The nanobody covered a patch of molybdopterin-guanine dinucleotide biosynthesis protein B from Salipaludibacillus, made up of a helix near the N-terminus, the loop leading into it, and neighbouring segments from further along the chain. This surface offered polar, charged and hydrophobic side chains close together. All the structures and outcomes described here came from computation, and none was checked by experiment.

Target sequence: MKIHQIVGYTNSGKTTIISTIIRALSLEDLKVATIKHHGHEDPLVKESEEKDSVKHRNAGAVGTLVANENEFNWIVHHEGQFLLEDYVRMYQALPLDLLLIEGYKKEAYMKTVILRSEKDLELLHKAKNITAVICWDKDCMIRLKRSRTLPLFHVENLEEYVQWFKEQVIKGGEYE

Starting nanobody: EVQLVESGGGLVQAGGSLRLSCVASGIDLSDAWLAWYRQPPGNERDWVATILYDNVALADSVKGRFTVSRDNAKNTLYLQMNSLEPEDTATYYCWDLQNLIWGQGTLVTVSS

The predicted pose of the binder on its target:
């Protein structure tokens, strides 16, 4: 299972980049899953829920798992006890080719950083293990190219980024 | 049903201005990754601009002449085109990357 973070400040396009990667890899029958931090106080949105599992949680169960032949829904109330690495470990039970993580800027997985403009450049100093940068601002990208050897992509060229992702993140390290 | 409809094209003299509109139905444009493309006669579609929230990227060939904006209340994407040149003659399309939806296009003709 390959693991990759997509990192950027609010409204930088993380969700759309992740969706673009998923669409491209799903066409090749690769199995992709995601982790996202829901960053505000509102509770998680829940679709239709199985009635007996709601009763179990209301009675004080810390978790419920409801399954049928094709899918399951697992809801856990953990009071902040889980870290990102715990969620990654939970996915290791599944036959996944790729785990995409939206956000978690300070975590150390290999990552793509999205920059809106020069004002976001501080993120390159805060983030670890940066493997690519996607830029909205072409002048910012040109300046970075002079000072860094990282792969750089402008938002006009997302197809090039997706091709790089397939070659370097998915297939990369196969010979090592 | 998701639909994008462009309007505002027409015939204009070189040096003139036009404003194109792309009205969306069935989607909320406020958080959409949207783009303008143009297809010159007999050529492939070329990227013109992309917008997401307050982030805007413009092609070098239109920078300083074109601006992109959005009116969330009207669910409408705009392309303001100034200092038009004959090379800007094309059918202009709006594009929603998240839903993979193209508009039907609006023709702009710039005469010398």
């Amino acid at each position: 299972m390959k693991i990759h973070q997509i990192v950027g400040y609010t409204n930088s396009g993380k969700t759309t980049i992740i969706s673009t990667i998923i669409r491209a890899l799903s066409l090749e029958d690769l199995k992709v899953a995601t982790i996202k931090h829901h960053g505000h106080e509102d509770p998680l949105v829940k679709e239709s829920e199985e009635k007996d599992s709601v009763k179990h949680r209301n009675a004080g169960a810390v978790g419920t798992l409801v399954a049928n032949e094709n899918e399951f829904n697992w809801i856990v109330h953990h009071e902040g006890q889980f870290l990102l690495e715990d969620y990654v470990r939970m996915y290791q039970a599944l036959p996944l080719d790729l785990l995409l993580i939206e956000g978690y800027k300070k975590e150390a997985y290999m990552k793509t950083v999205i920059l809106r403009s020069e004002k976001d450049l501080e993120l390159l100093h805060k983030a670890k293990n940066i493997t690519a940068v996607i830029c909205w601002d072409k002048d910012c990208m040109i300046r970075l190219k002079r000072s860094r050897t990282l792969p750089l992509f402008h938002v006009e060229n997302l197809e090039e980024y997706v091709q790089w992702f397939k070659e370097q993140v998915i297939k990369g390290g196969e010979y090592e | 049903e998701v639909q994008l409809v462009e309007s505002g094209g027409g015939l204009v003299q070189a040096g003139g201005s036009l404003r194109l509109s792309c009205v969306a139905s069935g989607i909320d444009l406020s958080d959409a990754w949207l783009a303008w493309y143009r297809q010159p006669p007999g050529n492939e579609r070329d990227w013109v601009a992309t917008i997401l929230y307050d982030n805007v990227a413009l092609a070098d060939s239109v920078k300083g002449r074109f601006t992109v904006s959005r009116d969330n209340a009207k669910n409408t994407l705009y392309l303001q085109m100034n200092s038009l040149e004959p090379e800007d003659t094309a059918t202009y399309y709006c594009w929603d990357l998240q839903n993979l939806i193209w508009g039907q296009g609006t023709l702009v003709t710039v005469s010398s």

Residues are numbered sequentially along each chain, without an antibody numbering scheme. In the starting model, the binder's CDR1 reached the beginning of the target helix, around Gly13 to Ile17, and CDR3 lay further along it, towards Arg23. CDR2 faced the target's Asn11, Arg116 and Trp136, while framework residues met Lys138, His154 and Glu156. Each mutant was built on, and compared with, the working design, meaning the best one up to that point.

## Mutant 1: I51V, Y53S and N55L

Following I51V, Y53S and N55L, all in CDR2, predicted binding to the target was greatly reduced. In the starting binder, Ile51 had only grazed the target's Trp136, and Tyr53 had rested against Asn11. The binder's Asn55 had hydrogen-bonded to the Asn11 backbone while lying against Arg116 and Trp136. A leucine side chain cannot make that bond, and serine offers far less surface than tyrosine. The mutant could not be placed reliably on the target, however, and no single mutation could be blamed. The starting sequence remained the working design.

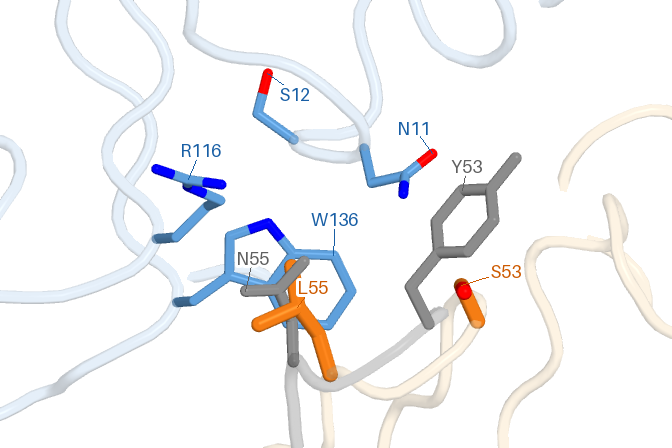
N55L and Y53S near the target's Asn11, Ser12, Arg116 and Trp136, with old side chains in gray, new ones in orange and target residues in blue. Only one of the repeated predictions is pictured each time, with dashes for its possible hydrogen bonds; the text goes by what most predictions agree on, which may be fewer bonds.

## Mutant 2: L58Y and L97Q

Carrying L58Y in CDR2 and L97Q in CDR3, the nanobody was predicted to be a stronger binder than the working design. Position 58 made no lasting contact with the target as either residue. The binder's Leu97 had lain against the target's Thr16 and hydrogen-bonded through its backbone to Arg23. Gln97 lacked that bond, but it kept the Thr16 contact, reached Leu158 and formed a hydrogen bond to Thr20. An amide plausibly suited this threonine-rich helix, although the two mutations were never separated. Both were carried forward.

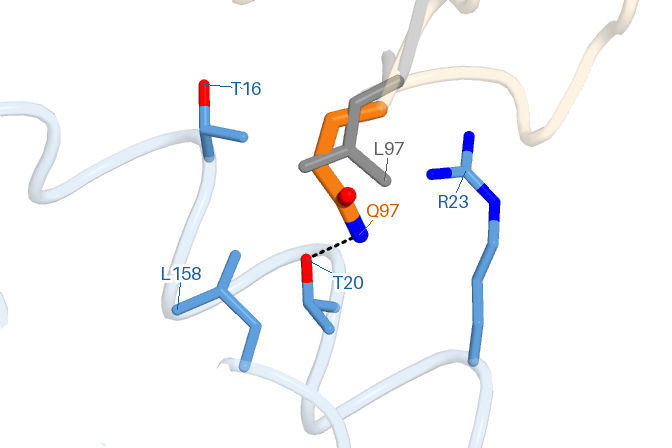
L97Q beside the target's Thr16, Thr20, Arg23 and Leu158.

## Mutant 3: L100A

The L100A variant, altered in CDR3, engaged the target more strongly in the prediction than the working design did. Alanine still touched the target's Arg23, as leucine had. Elsewhere, two interactions seen in the starting model returned: the salt bridge from the binder's Asp60 to Lys138, and the hydrogen bond from its Gln98 to Thr16. Perhaps a smaller side chain beside the long, charged arginine let the binder settle more comfortably. L100A joined the working design.

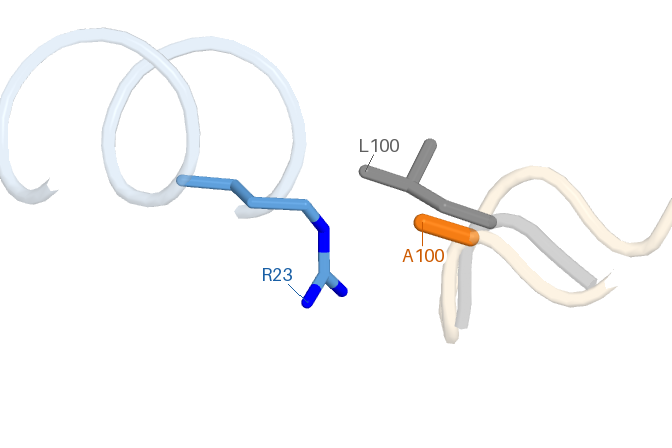
L100A next to the target's Arg23.

## Mutant 4: N55R

Under N55R, in CDR2, computed affinity for the target went down. Arginine preserved the asparagine's hydrogen bond to the backbone of the target's Asn11 and its contacts with Arg116 and Trp136. The binder's Tyr53 even gained a hydrogen bond to Asn11. But the mutation put a positive charge close to Arg116, and repulsion probably outweighed that gain. Asn55 was retained.

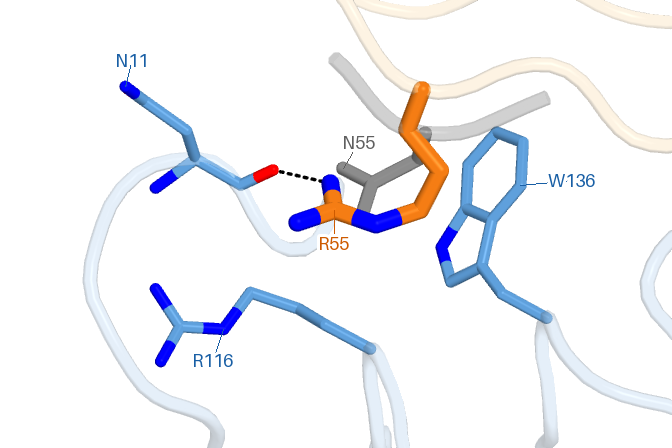
N55R among the target's Asn11, Arg116 and Trp136.

## Mutant 5: V56Y

When V56Y was made in CDR2, the binder was expected to bind the target about equally well. Valine had only brushed the target's Trp136, and tyrosine did no more. The added ring apparently found nothing to stack against at this edge of the interface, and the working design kept Val56.

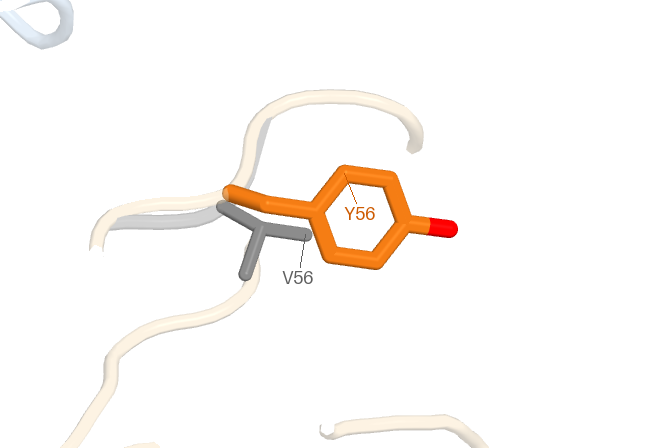
V56Y, with no target residue near enough to be drawn.

## Mutant 6: L52R, V56M and N99L

Following L52R and V56M in CDR2, together with N99L in CDR3, modelled binding fell sharply. The binder's Leu52 had sat against the target's Trp136, whereas Val56 and Asn99 had made only glancing contact with Trp136 and Arg23, respectively. No dependable bound structure emerged for the mutant. Disturbing the close fit of Leu52 with a long, charged side chain was a reasonable suspect, but it was not tested alone. All three mutations were dropped.

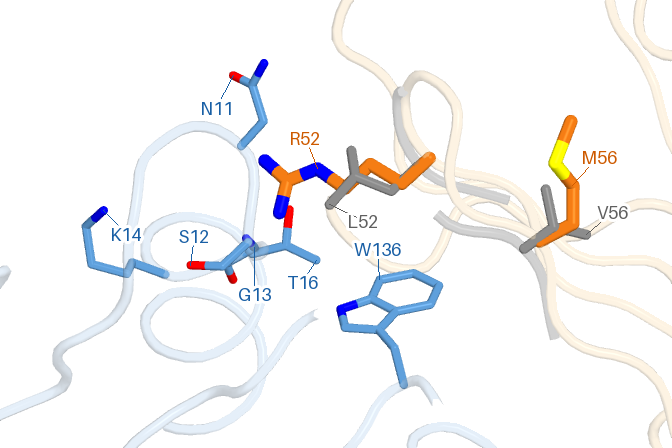
L52R and V56M, with the mutant laid onto the earlier design's pose, near the target's Asn11, Gly13, Thr16 and Trp136.

## Mutant 7: W33T

Carrying W33T in CDR1, the nanobody was predicted to be a much weaker binder than the working design. Trp33 had spread across the target's Gly13, Thr16, Ile17, Trp136, Val155 and Leu158, a largely nonpolar patch well suited to an indole ring. Threonine reached only Thr16. It made a hydrogen bond there, but the binder's Gln98 lost its own bond to that residue. A small polar group evidently could not replace so much buried surface, and Trp33 stayed.

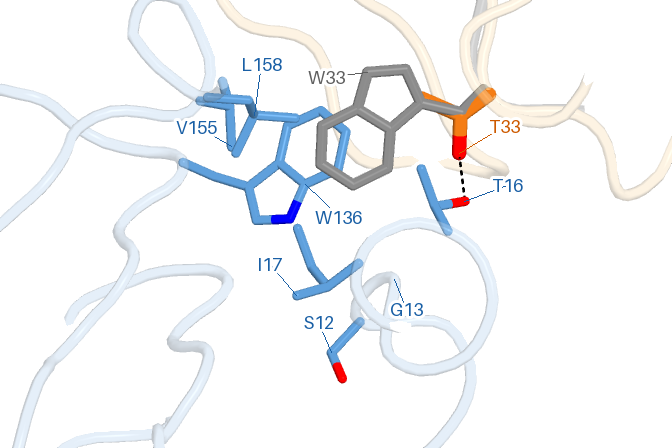
W33T facing the target's Gly13, Thr16, Ile17, Trp136, Val155 and Leu158.

## Mutant 8: N55D

The N55D variant, changed in CDR2, was modelled as engaging the target far less strongly than the working design did. After the arginine result, a negative charge near the target's Arg116 might have seemed attractive, yet this mutant had no trustworthy docked position. Aspartate has nearly the shape of asparagine but cannot donate a side-chain hydrogen bond, which the Asn11 backbone may have required. That would also fit the smaller loss with arginine, which had kept the bond. The mutation was not adopted.

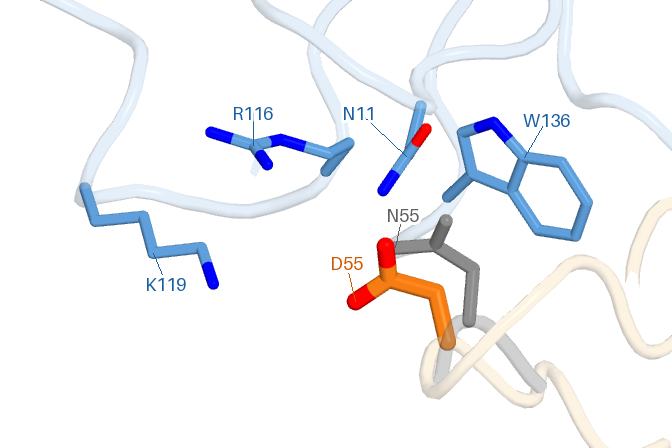
N55D near the target's Asn11, Arg116, Lys119 and Trp136.

## Mutant 9: W33N, Y53T and A100M

Under W33N, Y53T and A100M, one mutation in each CDR, predicted affinity dropped steeply. The binder gave up the indole that had covered the nonpolar patch and the ring that had leaned on the target's Asn11, while regaining bulk at the position beside Arg23. The placement was too uncertain to read new contacts. Given W33T, losing the tryptophan could have been enough, though the separate effects were unknown. The working design was unchanged.

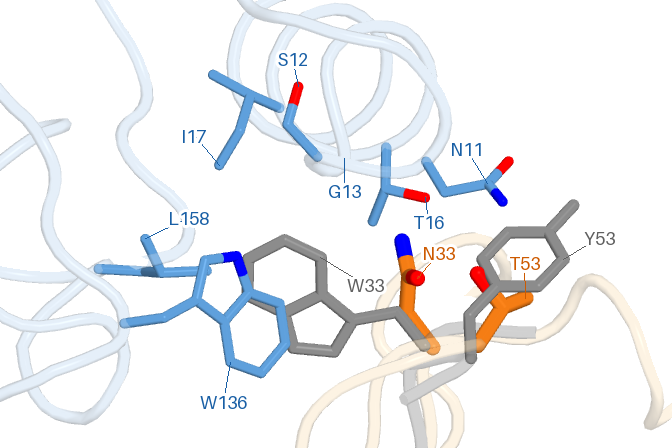
W33N and Y53T, with the mutant laid onto the earlier design's pose, near the target's Asn11, Gly13, Thr16, Ile17 and Trp136.

## Mutant 10: L29V, D31S and A32S

With L29V, D31S and A32S made in CDR1, the binder was expected to bind the target better. None of these positions touched the target consistently, before or after. The one gain lay in CDR3, where the backbone of Gln97 formed a hydrogen bond to the target's Arg23. The mutations may have adjusted the loop that presents Trp33, but the contacts did not establish a mechanism or single out a contributor. All three entered the working design.

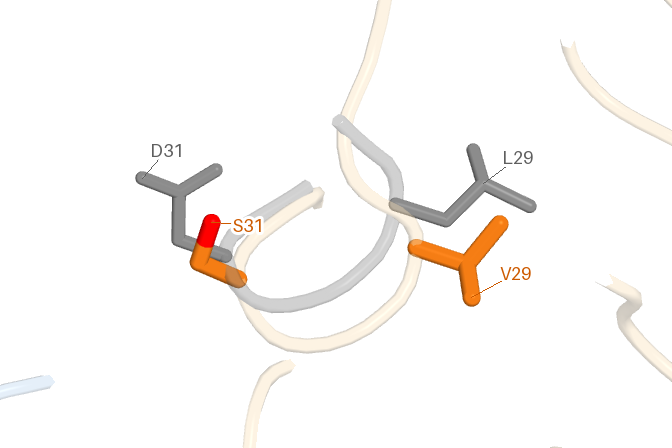
L29V and D31S, with no target residue close enough to be drawn.

## Mutant 11: W33V

Following W33V in CDR1, computed binding was severely reduced, and the model no longer settled on a credible complex. Valine is hydrophobic, but far too short to span the target from Gly13 and Ile17 to Trp136 and Leu158 as tryptophan had. Taken with the threonine result, this suggested that the patch needed size and shape as well as nonpolar character. Trp33 was again kept.

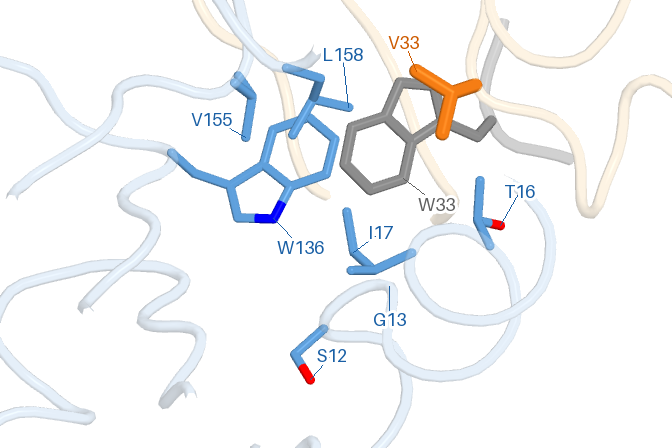
W33V facing the target's Gly13, Thr16, Ile17, Trp136, Val155 and Leu158.

## Mutant 12: L52I

Carrying L52I in CDR2, the nanobody was a far weaker binder than the working design, according to the prediction. Isoleucine lay against the target's Trp136 just as leucine had, so the contacts did not explain the loss. Branching closer to the backbone may have spoiled a tight fit or strained the loop. Leu52 remained.

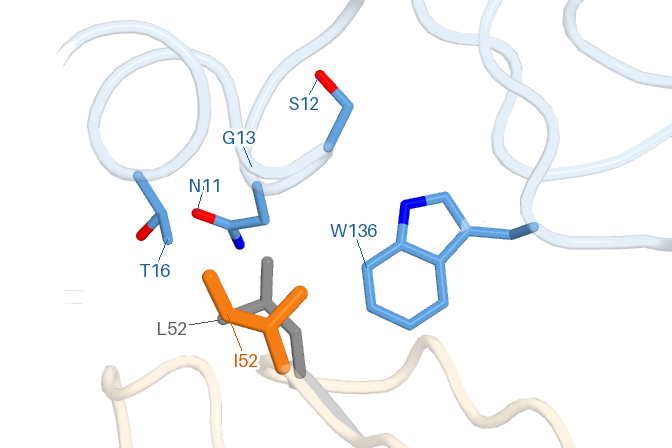
L52I near the target's Asn11, Ser12, Gly13, Thr16 and Trp136.

## Mutant 13: W33L, I51Y and L52N

The variant with W33L in CDR1 and I51Y and L52N in CDR2 was predicted to engage the target much less strongly than the working design did. All three original residues had met the target's Trp136, though Ile51 only marginally, and the mutant's binding mode could not be resolved. Shrinking Trp33 and making position 52 polar probably stripped hydrophobic cover from that ring, but the cost could not be divided among the mutations. None was kept.

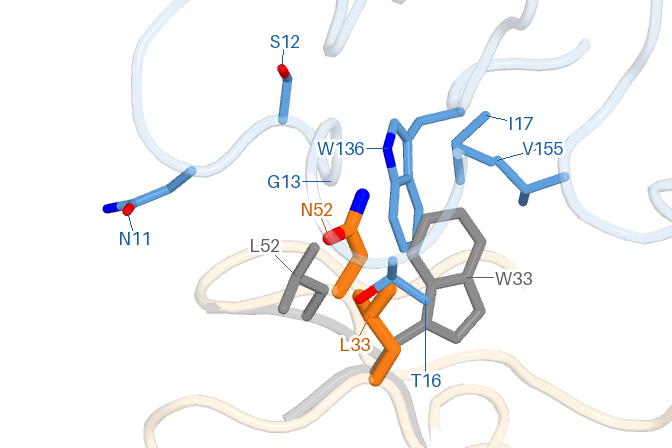
W33L and L52N, with the mutant laid onto the earlier design's pose, near the target's Gly13, Thr16, Ile17, Trp136 and Val155.

## Mutant 14: I51V, N55W and Q98A

Under I51V and N55W in CDR2 and Q98A in CDR3, modelled affinity went down markedly. Val51 skimmed the target's Trp136 much as isoleucine had. The binder's Trp55 still lay against Arg116 and Trp136 but lacked the hydrogen bond to the Asn11 backbone. Its Ala98 kept the backbone bond to Arg23 while losing glutamine's bonds to Thr16 and Ser19. The loss of polar anchors in both loops was the likely cause, in unknown proportions, and the mutant was set aside.

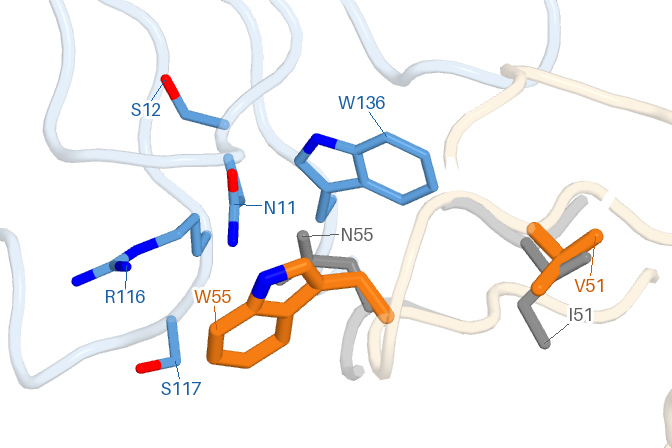
N55W and I51V near the target's Asn11, Arg116, Ser117 and Trp136.

## Mutant 15: Y53L

Once Y53L was made in CDR2, the binder was expected to bind the target less well. Leucine still contacted the target's Asn11, so the contacts alone gave no clear reason. A flat aromatic ring may simply have fitted the asparagine better than a branched aliphatic group. Tyr53 was retained.

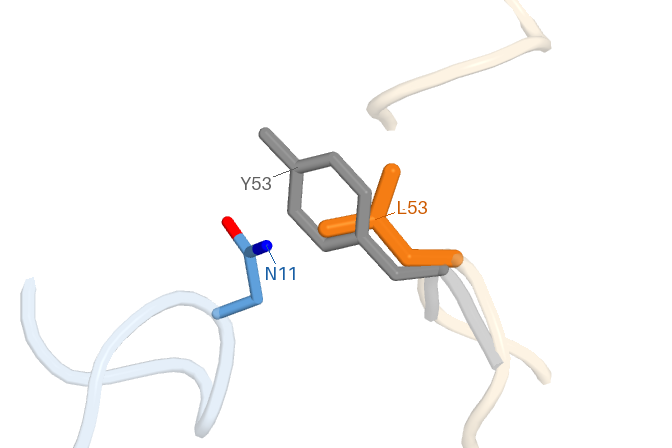
Y53L beside the target's Asn11.

## The final design

The best design overall was mutant 10, which combined L29V, D31S, A32S, L58Y, L97Q and L100A. It was predicted to bind far better than the starting nanobody, with a confidently modelled interface.

Final nanobody: EVQLVESGGGLVQAGGSLRLSCVASGIDVSSSWLAWYRQPPGNERDWVATILYDNVAYADSVKGRFTVSRDNAKNTLYLQMNSLEPEDTATYYCWDQQNAIWGQGTLVTVSS

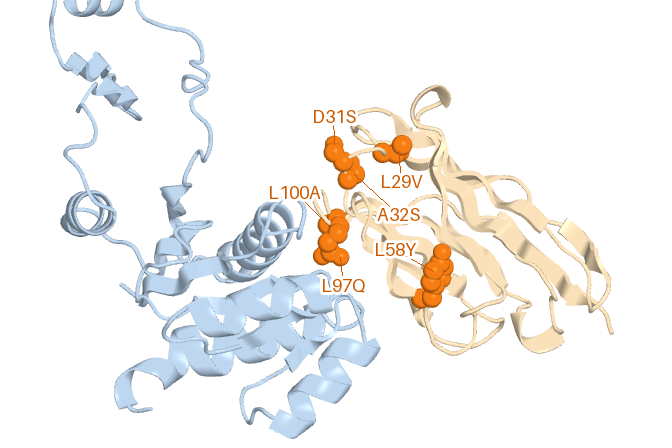
The whole final complex, with the target in pale blue, the binder in pale orange and the side chains that differ from the start as orange spheres.

## What the target asked of a binder

The predictions favored a hydrophobic centre: tryptophan at binder position 33, across the patch formed by the target's Gly13, Thr16, Ile17, Trp136, Val155 and Leu158, and leucine at 52 against Trp136. Beside it, they preferred tyrosine at 53 against Asn11 and a neutral asparagine at 55, bonded to that residue's backbone. The binder's Thr50 on Trp136, Trp47 on His154 and Glu156, and Asp60 paired with Lys138 also contributed contacts, but were never varied.

Along the target helix, the favored design used glutamines at 97 and 98 to hydrogen-bond with Thr16, Ser19 and Thr20, although neither position was tested alone. A small alanine at 100 was preferred to leucine beside Arg23. Changes just before Trp33 helped as a group without contacting the target, whereas a larger ring at 56 brought nothing. The models argued against shrinking Trp33, replacing Leu52 even with its isomer, trading Tyr53 for leucine, or placing either charge at 55.